A nanobody against YhbY

The target was the bacterial ribosome assembly RNA-binding protein YhbY: MLTTKQTVKLRSMAMNLKDIFQVGKEGLSHNIIKGIRDAIEAHELVKISVLKTVETPIKEIALDIASQTNSQLVQIIGRNIVLYRASKKRIIKF

The starting nanobody, numbered sequentially along its chain, was: QVQLVESGGGLVQPGGSLRLSCAASGITFSILAMGWYRQAPGKQRELVARSVIESYTRYADSVKGRFTISRDNDKSTVYLQMNSLKPEDTAVYYCNIIERLTPAGRSTESWGQGTQVTVSS

Predicted complex (target, then binder):
Amino acid sequence: MLTTKQTVKLRSMAMNLKDIFQVGKEGLSHNIIKGIRDAIEAHELVKISVLKTVETPIKEIALDIASQTNSQLVQIIGRNIVLYRASKKRIIKF
Amino acid sequence: QVQLVESGGGLVQPGGSLRLSCAASGITFSILAMGWYRQAPGKQRELVARSVIESYTRYADSVKGRFTISRDNDKSTVYLQMNSLKPEDTAVYYCNIIERLTPAGRSTESWGQGTQVTVSS
């Protein structure tokens, strides 16, 4: 569970991230969910974009990804989703 | 500052094979993703293949089963093995990386100069 201060810090950091995953019309396949989960473990804070061809509301997609990856939804910025989970490496310090 | 050097392009007959290489130097902290895009004359640049965190690979539908992306993290190099080449694969192929510049998460995207692949009889 993130505190308010932790969330503010993560959102500030997210402004400097590039999205590395794109969710398209194929949706949330097992492969992309596994990839996102692995990336969160390696880097803790990850940005995902949702292509305009996807009609599902972005908040619904964001909550679904967060649930399937056991991560926390930090922010939605337009069609970008920011997720966080602390890893054993503790890369991001609060 | 990262620099990307592509090699391996050239002229090949339909059905032939080429292997592209892209070596990255000047990496500050870590590489998040490496990949290949291509641009044919009069067309927009399109994704060919991308490798994210070694465990996730995405291919354009038009190249699935014919192209294989791989990476050698020790050499910061990404490869594209292109088999069963067709005239429609003719394009300039660009290497692309996304790197994390600090442990705290700033990231940036970089592109190579491109290497020409021409498939012609």

Every structure here was modeled, and every statement about binding is a prediction from those models rather than a measurement.

We began with Y56D in CDR2, where the tyrosine packed against the target's F21, N31 and I32. Of the two, the parent sequence was predicted to be the better binder by far. The variant found no reliable pose, probably because a small, charged aspartate could not replace an aromatic ring on a largely hydrophobic patch.

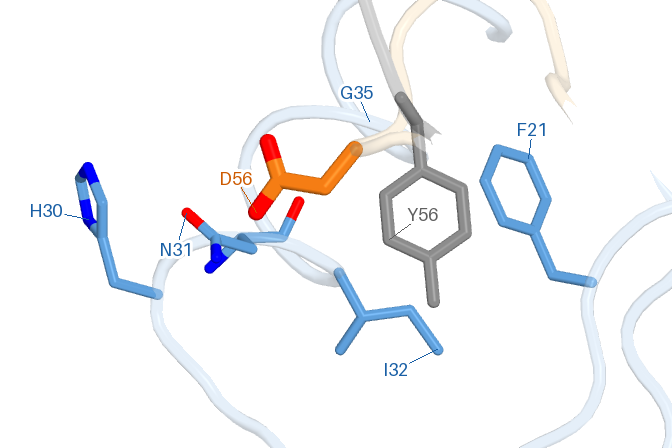
Y56D laid onto the parent's pose near the target's F21, N31 and I32, with the old side chain gray, the new one orange and target residues blue. The close-ups each come from a single predicted structure, whose polar contacts are dashed; the text follows the consensus of the predictions, so the two can differ.

Next came R50D/S107N. R50, in CDR2, grazed the target's D19, I20 and Q22. S107, in CDR3, made a backbone-to-backbone hydrogen bond with the target's N16, packed against L17 and hydrogen-bonded to the backbone of K18. The variant was expected to bind much worse, and it could not be placed with confidence. An aspartate near the target's D19 may have been repelled, but the two edits could not be separated.

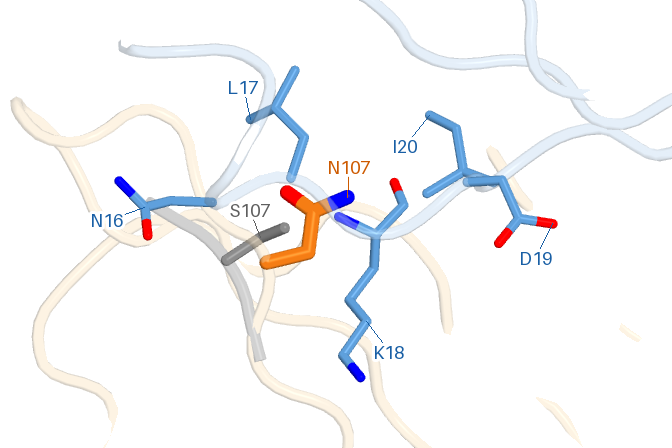
S107N laid onto the parent's pose beside target residues N16 to I20.

In R58M/G105M, the CDR2 arginine had formed a salt bridge with the target's E26, while the CDR3 glycine only skimmed M13, N16 and L17. Judged against the parent sequence, the variant's predicted hold was firmer, and it became the new parent. M58 merely brushed the target's Q22, but M105 packed against M13 and I92. New hydrophobic packing may have outweighed the lost salt bridge, though this candidate alone could not apportion the credit.

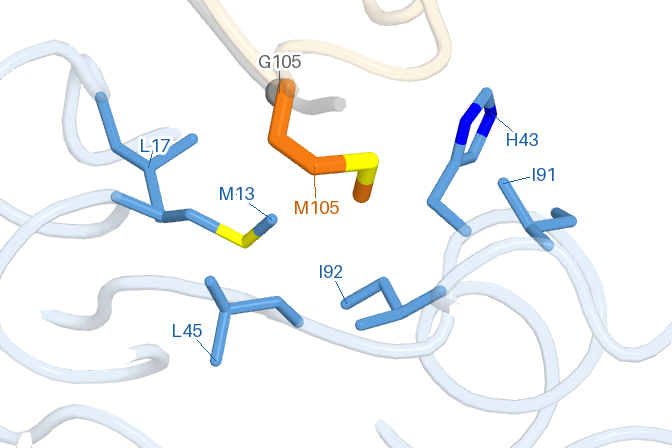
G105M among the target's M13, L17, L45 and I92.

S55T changed a CDR2 serine that hydrogen-bonded to the target's D38 and rested against it. The edit was predicted to be about neutral, so we kept the serine. Threonine made only slight contact with D38, suggesting that this hydrogen bond was not essential.

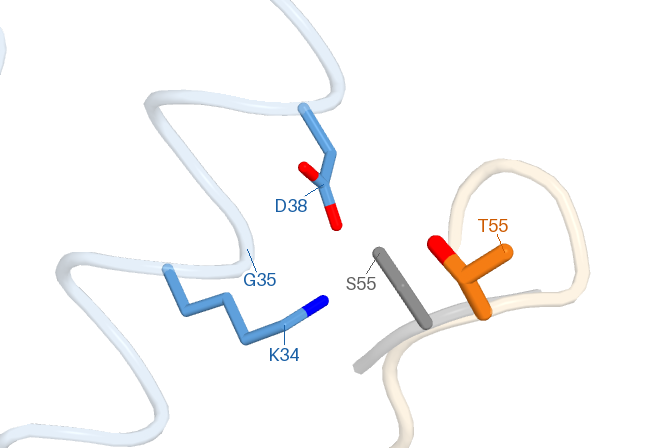
S55T near the target's K34, G35 and D38.

We turned to CDR1 with L32T, where the leucine lay against the target's I20 and H43. The variant was expected to gain affinity, and the edit was carried forward. Threonine touched the same residues, so the contacts did not explain the gain. Perhaps a smaller, partly polar side chain sat more comfortably beside the histidine.

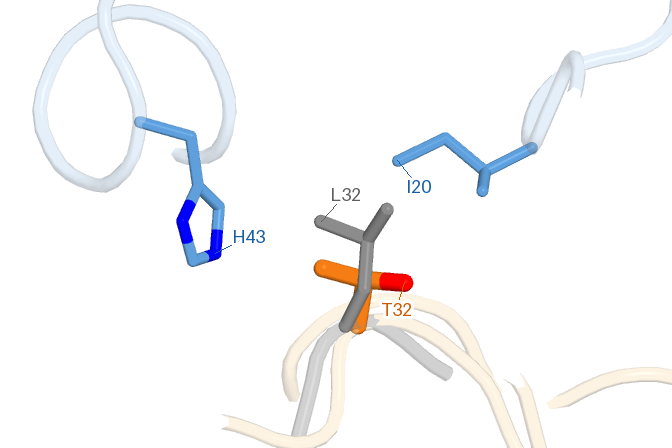
L32T beside the target's I20 and H43.

E109W replaced a CDR3 glutamate that packed against the target's K18 and formed a salt bridge with it. Modeling suggested that the binder lost much of its affinity, and no trustworthy pose emerged. Tryptophan removed the lysine's partner charge and added considerable bulk, either of which could have been responsible.

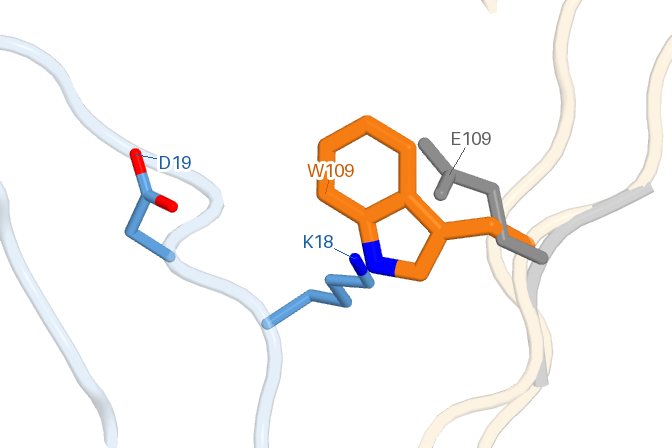
E109W laid onto the parent's pose near the target's K18 and D19.

The following candidate was R100Q, also in CDR3. The arginine packed against the target's L17 and H43 and hydrogen-bonded to the backbone of L45. Between parent and variant, the prediction favored the parent. Glutamine only grazed L17 and H43 and missed L45, and the binder's E109 lost its salt bridge to the target's K18. The shorter, neutral side chain probably lacked the reach to anchor the loop.

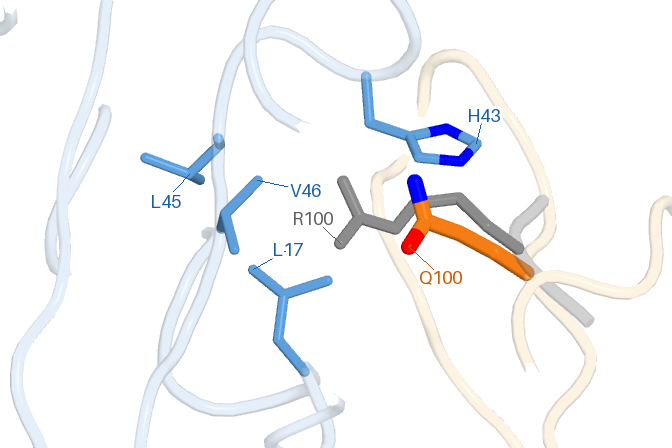
R100Q with the target's L17, H43 and L45.

I53F altered a CDR2 isoleucine resting on A39, in a helix of the target. This variant probably bound worse, according to the model. Phenylalanine kept A39 and also reached H43, so the contacts offered no clear explanation. The ring may simply have fitted the helix surface less well.

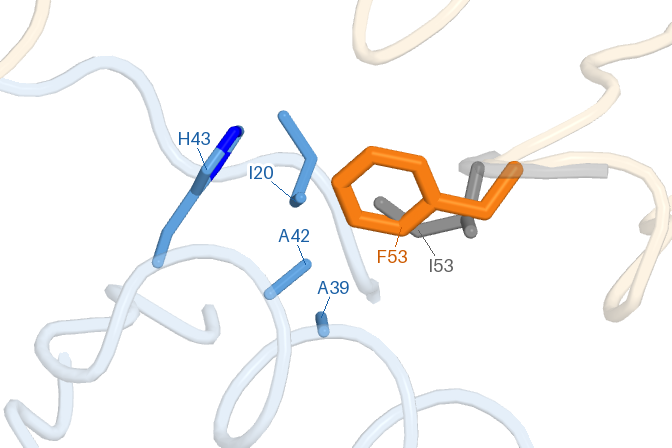
I53F near the target's A39, A42 and H43.

I53L/R100S paired that isoleucine, on the target's A39, with the arginine that reached L17, H43 and the L45 backbone. Against the parent sequence, its modeled grip was looser. Leucine still packed on A39, whereas serine barely reached H43 and let go of L17 and L45. Given R100Q, the missing arginine was the likelier cause, although I53L was never tested alone.

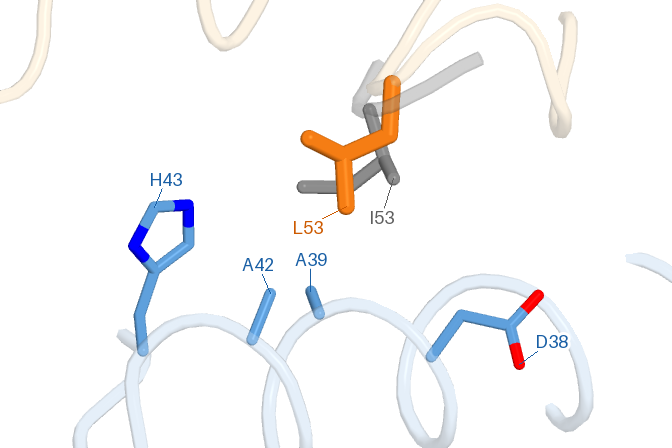
I53L near the target's D38, A39 and H43.

Then came S107D. The serine lay along the target's L17 and K18, with hydrogen bonds to the backbones of N16 and K18. This edit was predicted to benefit binding, and it joined the parent sequence. Aspartate preserved all those contacts, and the binder's R50 gained a hydrogen bond to the backbone of the target's I20. A negative charge near K18 plausibly helped, though D107 showed no salt bridge.

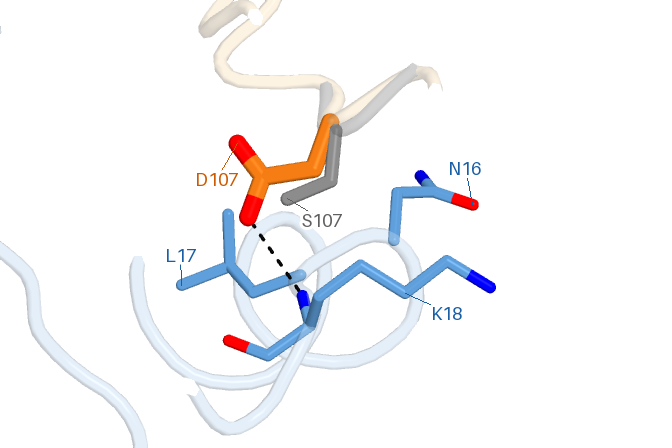
S107D alongside the target's N16, L17 and K18.

T32K/S55D changed the threonine on the target's I20 and H43 together with the serine hydrogen-bonded to D38. The variant was expected to lose a great deal of affinity, and it had no dependable pose. Aspartate would have faced the like charge of D38, and lysine would have brought length and charge up against I20. Either could have done the damage.

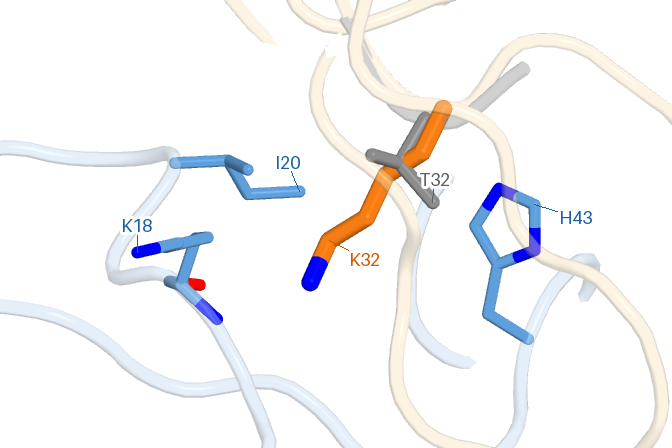
T32K laid onto the parent's pose near the target's K18, I20 and H43.

M105G restored the original glycine in place of the methionine packed against the target's M13 and I92. Modeling indicated a large loss of affinity. Glycine only brushed L17, and the binder's R100, R106 and E109 lost their packing on the target's L17, N16 and K18, respectively. This single edit isolated the methionine's value, and suggested that it also steadied the rest of CDR3.

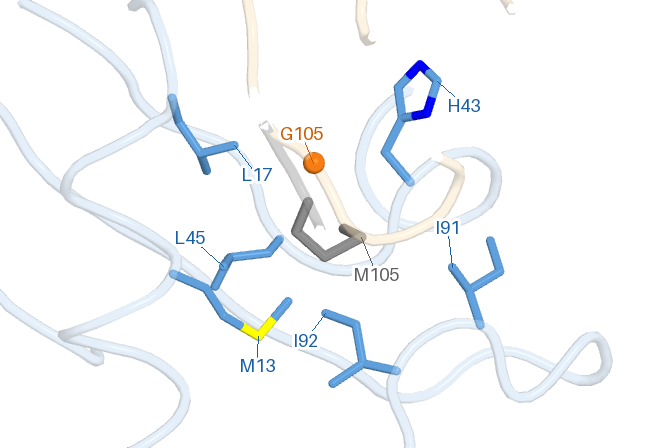
M105G among the target's M13, L17, L45 and I92.

With R100D we returned to the arginine, which now packed on the target's L17 and hydrogen-bonded to the L45 backbone. The parent sequence was by far the stronger predicted binder of the pair. Aspartate packed against H43 and hydrogen-bonded to it, but gave up L17 and L45. Like glutamine and serine, it was probably too short, and unlike arginine it could not donate a hydrogen bond to a backbone carbonyl.

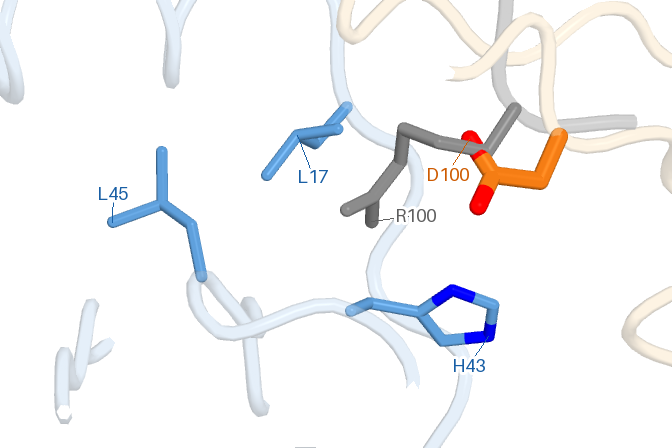
R100D with the target's L17, H43 and L45.

D107E lengthened the aspartate that lay on the target's L17 and K18 and hydrogen-bonded to the backbones of N16 and K18. The variant was predicted to bind worse. Glutamate kept the L17 packing and the K18 hydrogen bond but lost the backbone pairing with N16, and the binder's R106 also slipped off N16. With the charge unchanged, the extra length seemed to disturb the loop's fit.

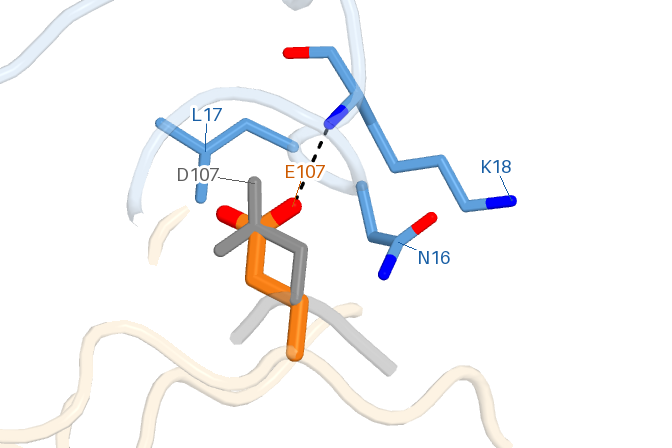
D107E alongside the target's N16, L17 and K18.

M105G/D107S reverted both the methionine on the target's M13 and I92 and the aspartate running along N16 to K18. Its computed hold was far looser than the parent's. Serine retained the aspartate's contacts, while glycine barely met L17. Since M105G alone had caused a large drop, losing the methionine was probably enough to account for this one.

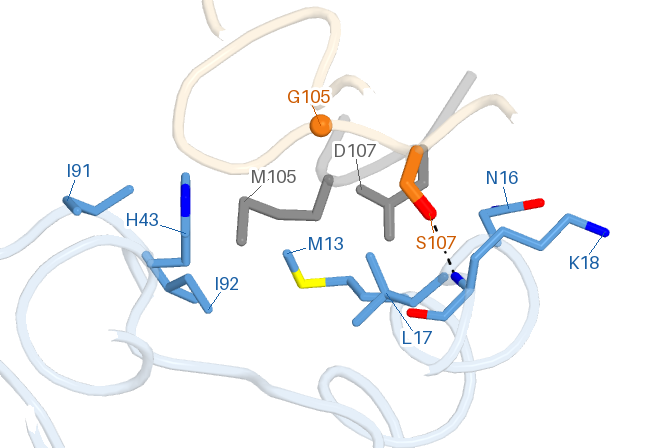
M105G/D107S with the target's M13, N16, L17, K18 and I92.

T32Y/M105K replaced the threonine on the target's I20 and H43 and the methionine on M13 and I92. Together, the edits were predicted to be strongly detrimental. Tyrosine kept the threonine's partners, but lysine only skimmed M13 and N16 and left I92. A charged tip likely suited that hydrophobic site poorly, though the tyrosine's bulk may also have contributed.

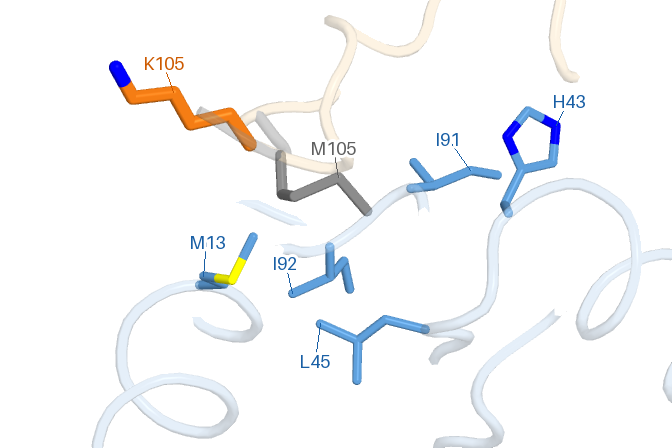
M105K near the target's M13, L45 and I92.

P103L changed a CDR3 proline that only lightly touched the target's M13. The variant was expected to lose affinity. Leucine made no lasting contact with the target, so direct interactions explained little. The rigid proline may have helped shape the loop that presented M105.

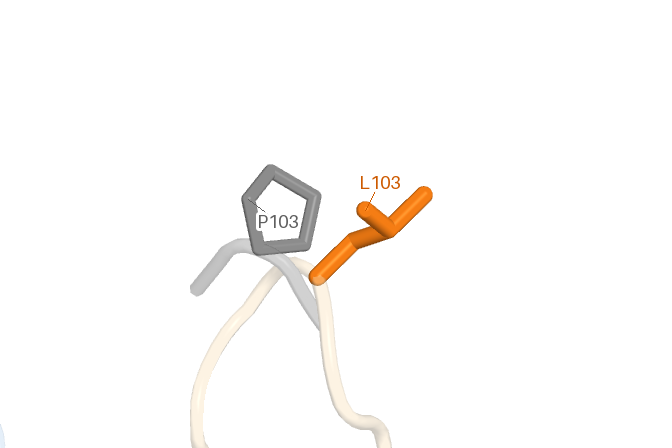
P103L, with no target residue close enough to be drawn.

V52M changed a CDR2 valine packed against the target's I20 and F21. Modeling suggested that affinity fell. Methionine kept both partners, leaving the cause uncertain, although the binder's D61 now lay near the like-charged E26 of the target. The compact valine may have fitted more snugly than a long, flexible chain.

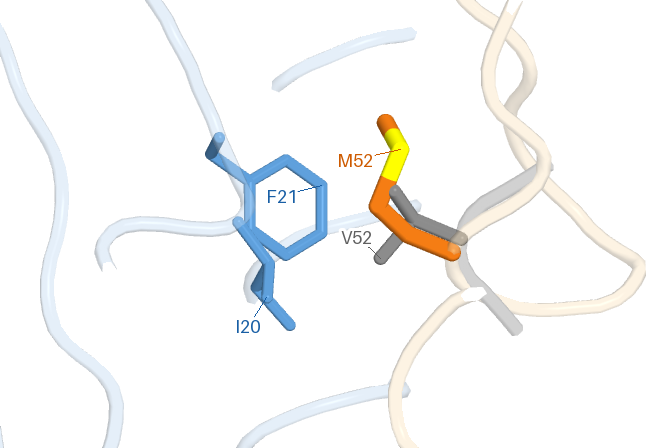
V52M against the target's I20 and F21.

The best design overall carried L32T/R58M/G105M/S107D, had a confidently modeled interface and was predicted to bind far better than the start.

Its sequence was: QVQLVESGGGLVQPGGSLRLSCAASGITFSITAMGWYRQAPGKQRELVARSVIESYTMYADSVKGRFTISRDNDKSTVYLQMNSLKPEDTAVYYCNIIERLTPAMRDTESWGQGTQVTVSS

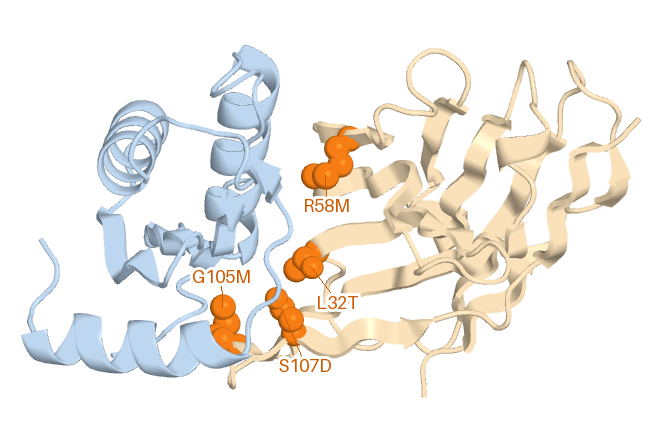
The final complex, with the target pale blue, the binder pale orange and the side chains that differ from the start as orange spheres.

What did this target want? In CDR3, the predictions favored a hydrophobic methionine at 105 against the target's M13 and I92, and a long arginine at 100 reaching L17 and the L45 backbone. They favored a short aspartate at 107, where the binder's backbone paired with the target's N16, a glutamate at 109 opposite K18, and proline at 103 despite its slight contact.

In the other loops, they favored aromatic Y56 on the target's F21, N31 and I32, and compact, branched side chains at 32, 52 and 53: threonine on I20 and H43, valine on I20 and F21, and isoleucine on A39. Serine and threonine served about equally at 55. Methionine at 58 ended up on the target's F21, while the binder's K64 paired with E26, but R58M was never judged alone.

The predictions argued against shortening 100 or 105, enlarging 52, 53, 107 or 109, and putting charge on the hydrophobic patch at 56. More tentatively, since these edits came in pairs, they disfavored lysine at 32 or 105 and aspartate at 50 or 55, near the target's own acidic residues.